Target, a Tat pathway signal sequence domain protein from Paenibacillus: MFKLKKIVPALVVTASLLLSSQSAFAVSGLADTRSEALNVYPNTDYTWTLDTAADEDWFYWTNSTSSTQYLSGSLLSPAGKNYNLQLVLVTAGGWEYILNTNDNGPGQHDGFNSTLQPGDKIYFKIRPSGFDYDKSNPYKFNFKVS

Starting design, a 76-residue minibinder: QHNYPYDPKQMELLAQKTVLQNPELQKMSPEDARKYVEKRGEELLGDDASDEAKAFYLHLADRIFEEHPEVIAALQ

Predicted complex (target, then binder):
């Protein structure tokens, strides 16, 4: 095994992180629940793998502006794989609306649109359709707002 | 404008996904893999990220590489 050895002084950041220990016995997916959703941004490509058939990726974005925002985006599944994208719109008033995107087949974009009022939050859930995952090829997820 | 929140849990998730769920690292030398993860961090954290946030992200990524040496192609 080749170890990374460096003479360069390590940059030390004083941070007491409450990191969950990684266990060889059980490896859970990252951002695997809505409460653990990762905050994501428009105009940025997110390219990661789903590593098991049970893996789900949860993301969110909040319209923190004072204006109505029109959101559009897409999920591109890996070639030959079919991932499901679900949207959950949570209004500032506390109402939830579950929106499913149309499945356009393996290796195709699942496009979506939504309208967010100020204070609305949208969640994105990406998961394999059935048991159809690929640990070796990432999906591509992105959205824009206007 | 891109505002990534400086939240240690969010930063940990970001570093973990970038290091553990990016199969391109398997095709890179250790030095190239570290440069790739650094470049992705700059893209994902956005222009508004402080030097402290970037350094913290890189610290997390280095720790994750140490815990998961199998993600580095030169060690296979």
């Amino acid at each position: 095994m080749f170890k990374l050895k460096k003479i360069v002084p390590a940059l030390v950041v004083t941070a007491s992180l409450l990191l969950s220990s990684q266990s060889a016995f059980a490896v859970s997916g990252l951002a695997d629940t809505r409460s653990e959703a990762l905050n994501v941004y428009p105009n940025t490509d997110y390219t990661w793998t789903l590593d098991t058939a049970a893996d789900e990726d949860w993301f969110y974005w909040t319209n923190s502006t004072s204006s109505t925002q029109y959101l559009s985006g897409s999920l591109l599944s890996p070639a030959g794989k079919n991932y499901n994208l679900q949207l959950v719109l949570v209004t500032a008033g506390g109402w939830e609306y579950i929106l499913n995107t149309n499945d356009n087949g393996p290796g195709q974009h699942d496009g979506f649109n939504s309208t967010l009022q100020p204070g609305d939050k949208i969640y994105f859930k990406i998961r394999p359709s059935g048991f159809d995952y690929d640990k070796s090829n990432p999906y591509k997820f992105n959205f824009k707002v206007s | 404008q891109h505002n990534y929140p400086y939240d240690p849990k969010q930063m940990e998730l970001l570093a973990q996904k970038t290091v553990l769920q990016n199969p391109e690292l398997q095709k890179m030398s250790p030095e190239d893999a570290r440069k790739y993860v650094e470049k992705r961090g700059e893209e994902l954290l956005g222009d508004d990220a402080s030097d402290e946030a970037k350094a913290f992200y890189l610290h997390l990524a280095d720790r994750i590489f140490e815990e998961h040496p199998e993600v580095i192609a030169a060690l296979q």

The site on the target combined strand residues (Y46 to W48, D57, Y60) with loops, chiefly S28 to A31 and E36 to Y41. The starting binder laid helix 1 across target L30, L38 and W48, with its N-terminal loop against target Y41 and helices 2 and 3 adding contacts nearby.

All structures and outcomes here were computed, and none was confirmed by experiment. Each step changed the template, meaning the best design up to that point, and was compared with it.

## Step 1: Q16R/V19I/F56H

Q16R/V19I/F56H came out ahead in the prediction. In helix 1, R16 rested on target L30 as the glutamine had, while positions 19 and 56 made no lasting target contact before or after. The pose shifted, and binder K17 gained a hydrogen bond to the backbone of target L30. No single change could be credited, and all three entered the template.

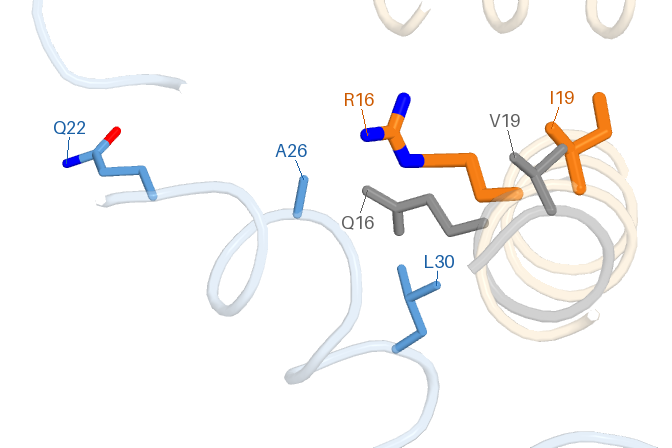
Q16R and V19I near target Q22, A26 and L30, with old side chains in gray, new ones in orange and target residues in blue. Throughout, dashed lines are the polar contacts of just the one model drawn; the text follows the consensus of the predictions, so the two can differ.

## Step 2: Q10V/D62F

Q10V/D62F was a much poorer predicted binder, with no reliable pose. In helix 1, Q10 had hydrogen-bonded to the backbone of target A37 and N39 and lain against L38. A valine side chain cannot form those bonds, which is a likely cause. D62 in helix 4 had been off the interface, though its replacement may also have mattered.

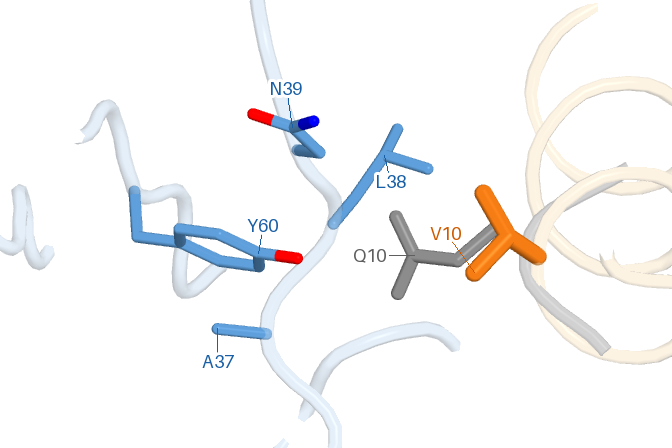
Q10V laid onto the template's pose, beside target A37, L38, N39 and Y60.

## Step 3: P23S/E66D/E67L

P23S/E66D/E67L ranked far lower. P23 in helix 2 had sat against target T49 and S136; serine touched only S136, adding a hydrogen bond to its backbone. The helix 4 positions, 66 and 67, at most grazed the target. The pose moved, and binder K17 lost its bond to target L30. The new bond at position 23 may have been a poor trade for proline's rigid, nonpolar ring.

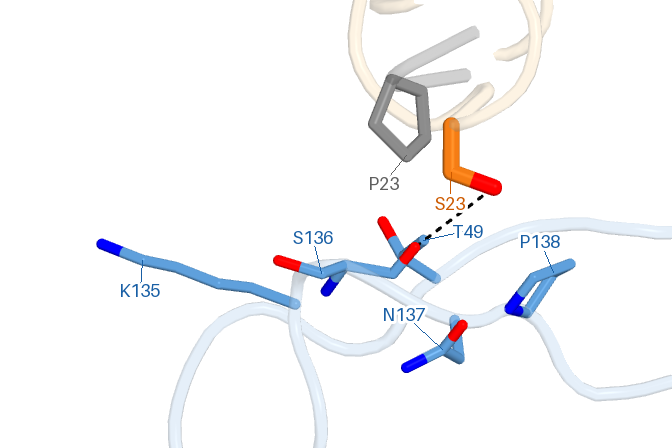
P23S with target T49 and the K135 to P138 stretch.

## Step 4: K17A/T18K

K17A/T18K brought a large predicted loss and could not be placed on the target with confidence. From helix 1, K17 had laid its aliphatic stem on target L30, W48 and F59, hydrogen-bonded to the L30 backbone and formed a salt bridge with D57. Alanine has neither that reach nor that charge. T18 had only brushed target W48, so losing the lysine seemed the likelier cause.

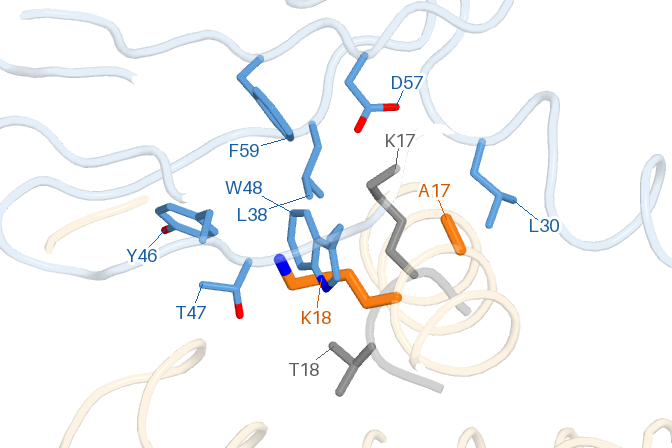
K17A and T18K laid onto the template's pose, near target L30, W48, D57 and F59.

## Step 5: Y4N/R34Q

Y4N/R34Q came out behind in the prediction. In the N-terminal loop, Y4 had lain against target Y41 and hydrogen-bonded to the backbone of T62, whereas asparagine held no steady contact. Q34 in helix 3 only skimmed the target's N-terminus. In the shifted pose, binder E66 met target I7 and binder K17 lost its bond to L30. The missing aromatic ring probably weakened the loop's hold.

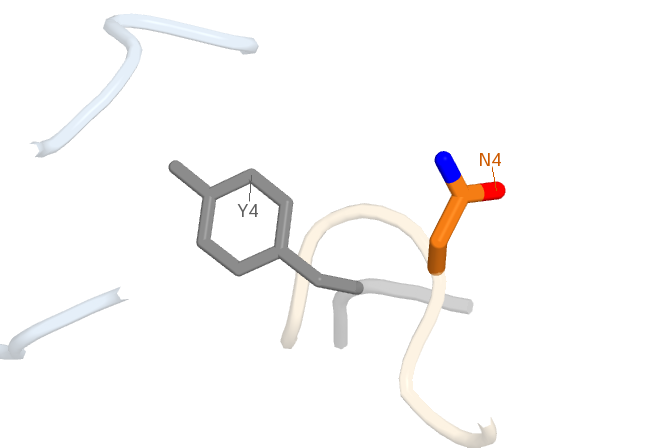
Y4N with the old binder laid onto the new pose and no target residue close enough to draw.

## Step 6: H2L/K17I

H2L/K17I was expected to reduce affinity sharply, and its placement was uncertain. H2 had made only a glancing contact with target Y41. Isoleucine at 17 offered nonpolar surface for target L30 and W48, but could not pair with D57. Together with step 4, this suggested that the position needed lysine's length and charged tip, although neither step changed it alone.

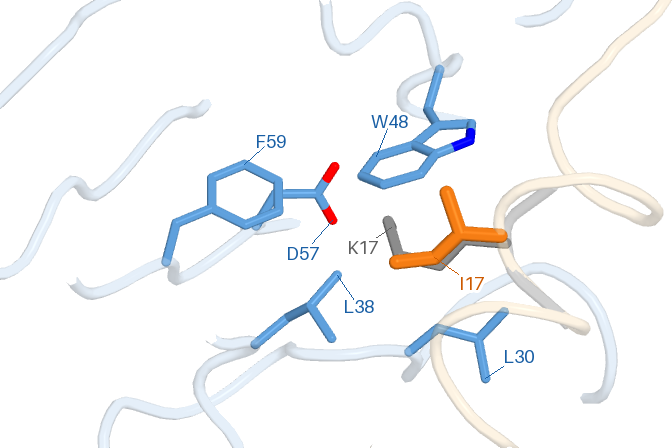
K17I laid onto the template's pose, among target L30, L38, W48, D57 and F59.

## Step 7: L13W/Q21L/F65Y

L13W/Q21L/F65Y fell far behind in the prediction and yielded no trustworthy pose. In helix 1, L13 had fitted against target L30, A31 and L38, where tryptophan may have been too bulky. Q21 had touched target L30 and W48 and made a main-chain hydrogen bond with T49; leucine put a nonpolar group on that partly polar patch. F65 had been off the interface, and the effects could not be separated.

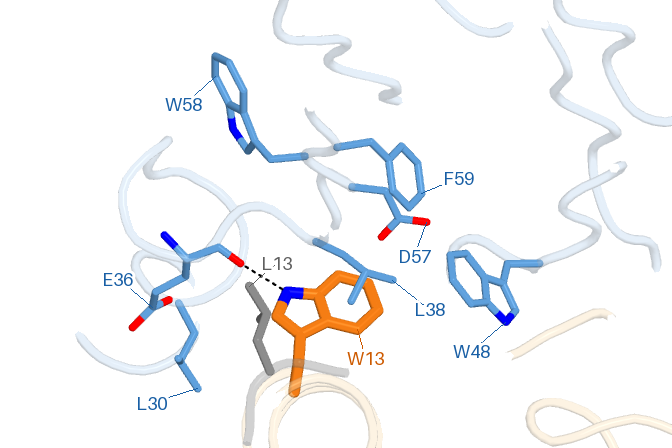
L13W with target L30, E36, L38, W48 and D57 to F59.

## Step 8: P5E

P5E gave a large predicted gain and joined the template. Neither side chain at this N-terminal loop position made steady contact with the target, but the pose shifted. Binder N3 now hydrogen-bonded to target N39, binder Y4 bonded to the N39 backbone, and binder L20 settled on target L30. Removing proline's backbone constraint may have let the loop lie better along the target. Binder K17 lost its bond to the L30 backbone here too, so that bond was evidently not essential.

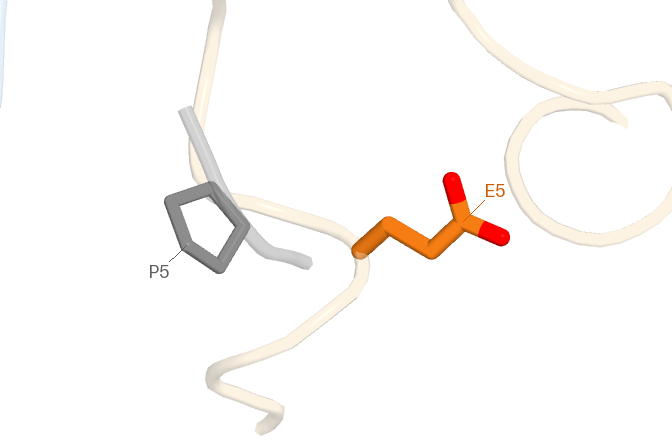
P5E with the old binder laid onto the new pose and no target residue within drawing range.

## Step 9: N3M

N3M ranked about level with the template and was not kept. Methionine gave up the asparagine's hydrogen bond and packing with target N39, but preserved the main-chain bond to target Y41. This suggested that the loop's backbone placement mattered more here than the side chain.

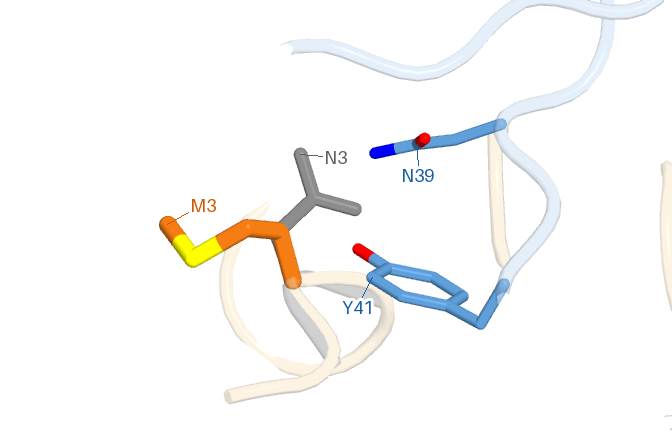
N3M beside target N39 and Y41, with the old binder laid onto the new pose.

## Step 10: L13I/Q21R

L13I/Q21R was a better predicted binder, and both changes were carried forward. I13 stayed on target A31 and L38, exchanging L30 for E36. R21 kept the contact with target W48 and the main-chain bond to T49, and added salt bridges to D51 and D55. Arginine's long, positive side chain suited this acidic patch, a plausible source of the gain, though it was not tested alone.

As the pose adjusted, binder R16 left target L30 and bonded to the S28 backbone. Binder Y4 reached target L38, and binder K17 came off F59.

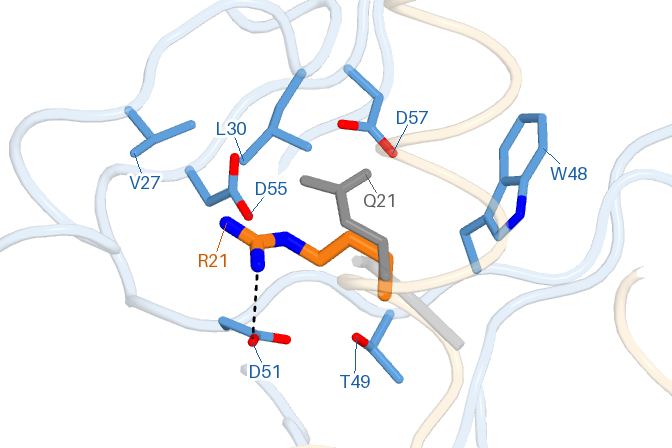
Q21R with target W48, T49, D51, D55 and D57.

## Step 11: H2D/R16Q/L44F

H2D/R16Q/L44F ranked much lower. D2 lost the histidine's contact with target Y41, and Q16 returned to target L30, giving up arginine's bonds to the S28 and G29 backbone. In helix 3, F44 extended beyond target Y46 to T44 and W48. The pose shifted, bringing binder Y6 to target L38 and N39 while binder N3 let go of N39 and Y41. The new contacts apparently did not offset those lost.

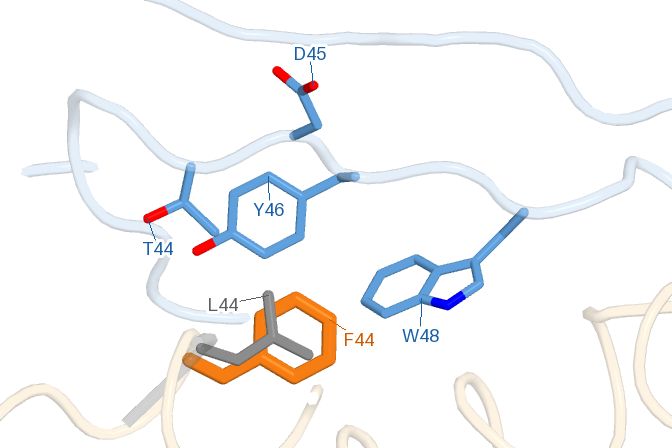
L44F next to target T44, D45, Y46 and W48.

## Step 12: T18I/H68Y

T18I/H68Y left the ranking essentially unchanged, and the template stayed as it was. Isoleucine at 18 brushed target W48 as lightly as threonine had. Y68, in a loop after helix 4, found target V27, while binder R21 and L44 picked up target L30 and W48 respectively. This extra packing brought no predicted benefit.

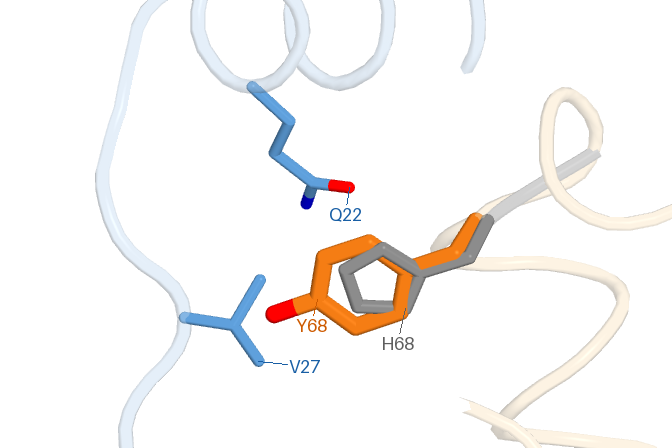
H68Y near target Q22 and V27, with the old binder laid onto the new pose.

## Step 13: R40F

R40F was expected to reduce affinity. From helix 3, arginine had reached the backbone of target D45 with a hydrogen bond. Phenylalanine has no side-chain donor and found no lasting contact in its place. As a lone change, it showed that the prediction preferred arginine here, probably for that bond.

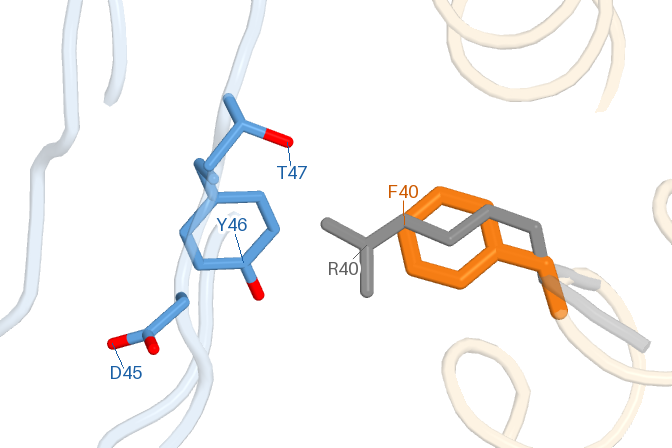
R40F beside target D45, Y46 and T47.

## Step 14: I13F/R40Y

I13F/R40Y was a large predicted loss. F13 touched target G29 and E36 but left A31 and L38, while Y40 traded the D45 bond for hydrogen bonds to target T47. Binder R21 gained a backbone bond to target T49, but binder Y4 lost L38 and binder K17 lost its main-chain bond to W48. As in step 7, an aromatic ring at 13 may have fitted poorly, though the loss of R40 could also have contributed.

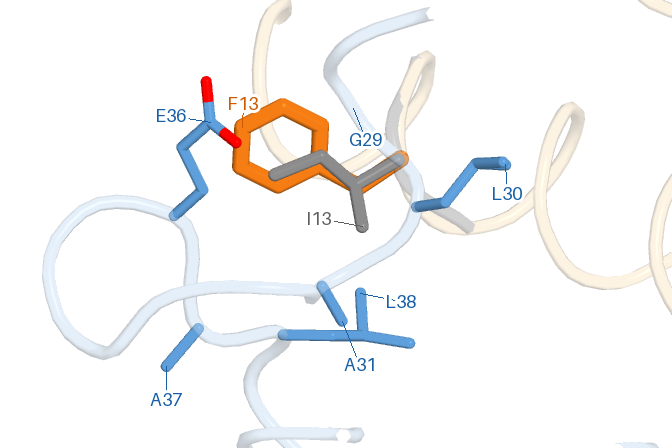
I13F between target G29 to A31 and E36 to L38.

## Step 15: Q10F/I13S/R16K

Q10F/I13S/R16K came out far behind in the prediction. F10 lay on target L38 and N39 without glutamine's bonds to the target backbone. S13 bonded to the backbone of target G29 but gave up isoleucine's nonpolar packing, and K16 kept the bond to S28 while merely touching G29. The pose moved, detaching binder N3 from target N39 and Y41. Losing both polar and nonpolar anchors on helix 1 likely explained the drop.

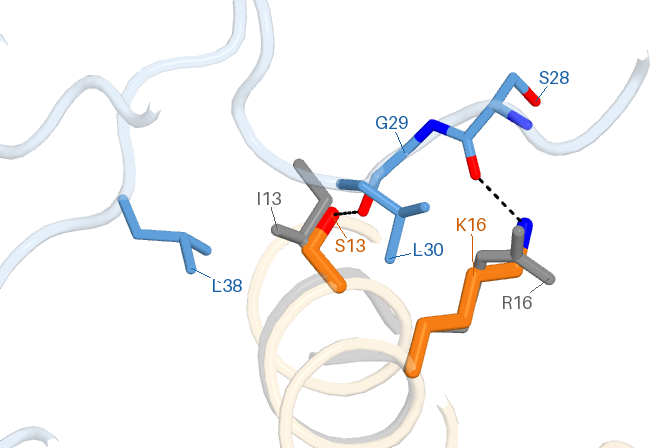
R16K and I13S near target S28, G29, L30 and L38, with the old binder laid onto the new pose.

## Step 16: H2Y/I13T/T18R

H2Y/I13T/T18R was a far poorer predicted binder, with no dependable pose. Threonine is smaller and more polar than I13, which had nestled against target A31, E36 and L38. R18 added a positive charge beside binder K17 and R21, and Y2 replaced the histidine on target Y41. Any of these could have been responsible.

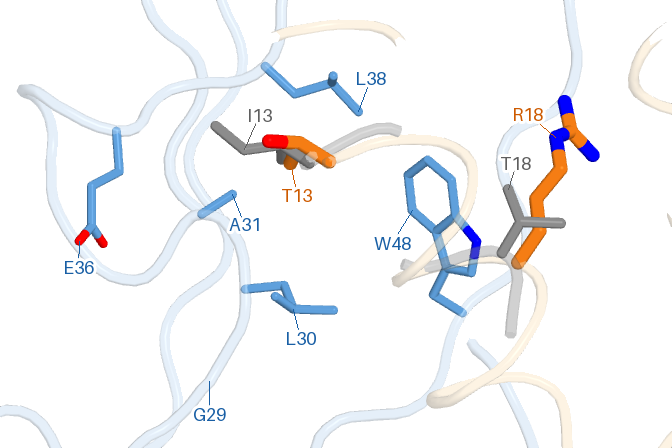
I13T and T18R with target G29 to A31, E36, L38 and W48.

## Step 17: P23L

P23L ranked far lower. Leucine left target T49 and S136 for K135. Binder R21 gained a backbone bond to target T49, and binder N3 lost a hydrogen bond to Y60. With step 3, this suggested that proline's compact ring, or the shape it imposed at the start of helix 2, was hard to replace.

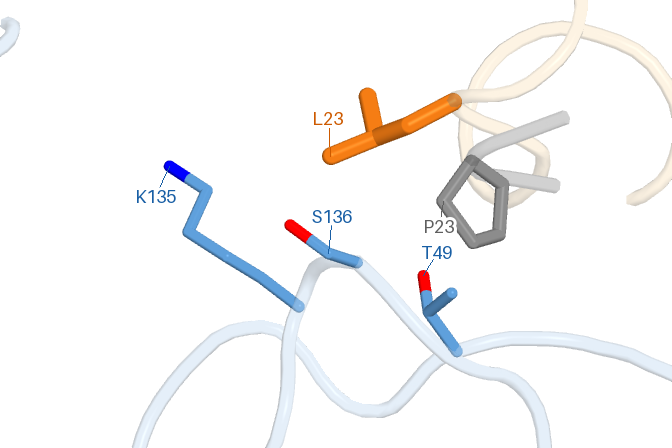
P23L beside target T49, K135 and S136.

## The resulting design

The best design came from step 10 and carried P5E/L13I/Q16R/V19I/Q21R/F56H. It ranked far above the start, with a confidently predicted interface.

Final sequence: QHNYEYDPKQMEILARKTILRNPELQKMSPEDARKYVEKRGEELLGDDASDEAKAHYLHLADRIFEEHPEVIAALQ

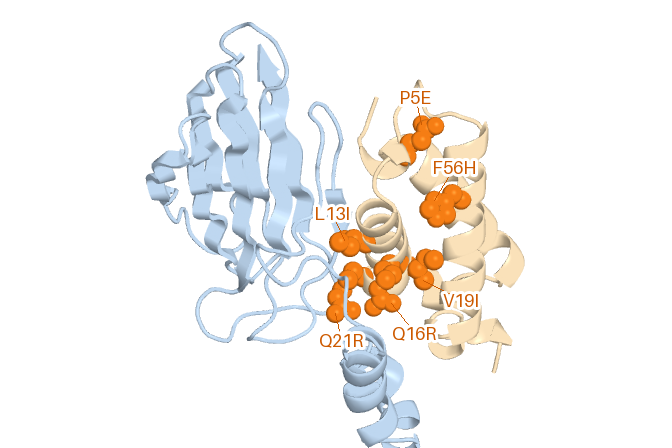
The whole final complex, with the target in pale blue, the binder in pale orange and side chains that differ from the start as orange spheres.

## What the predictions favor

The predictions favored a helix 1 that covered target L30, L38 and W48 with aliphatic side chains: isoleucine or leucine at 13, with L14 and L20. Around these, Q10 and R16 donated hydrogen bonds to target loop backbones, K17 paired with target D57, and R21 paired with D51 and D55. Much of this evidence came from combined changes.

Single changes gave clearer support to proline at 23 against target T49 and S136, arginine at 40 for the D45 backbone, and glutamate over proline at 5. The N-terminal loop did best lying along target N39 and Y41 with tyrosine at 4, while position 3 tolerated methionine.

The patterns to avoid were aromatic or small polar residues at 13, nonpolar replacements at 10, 17 and 40, and serine or leucine at 23. Added packing at the edge of the site did not by itself improve predicted affinity.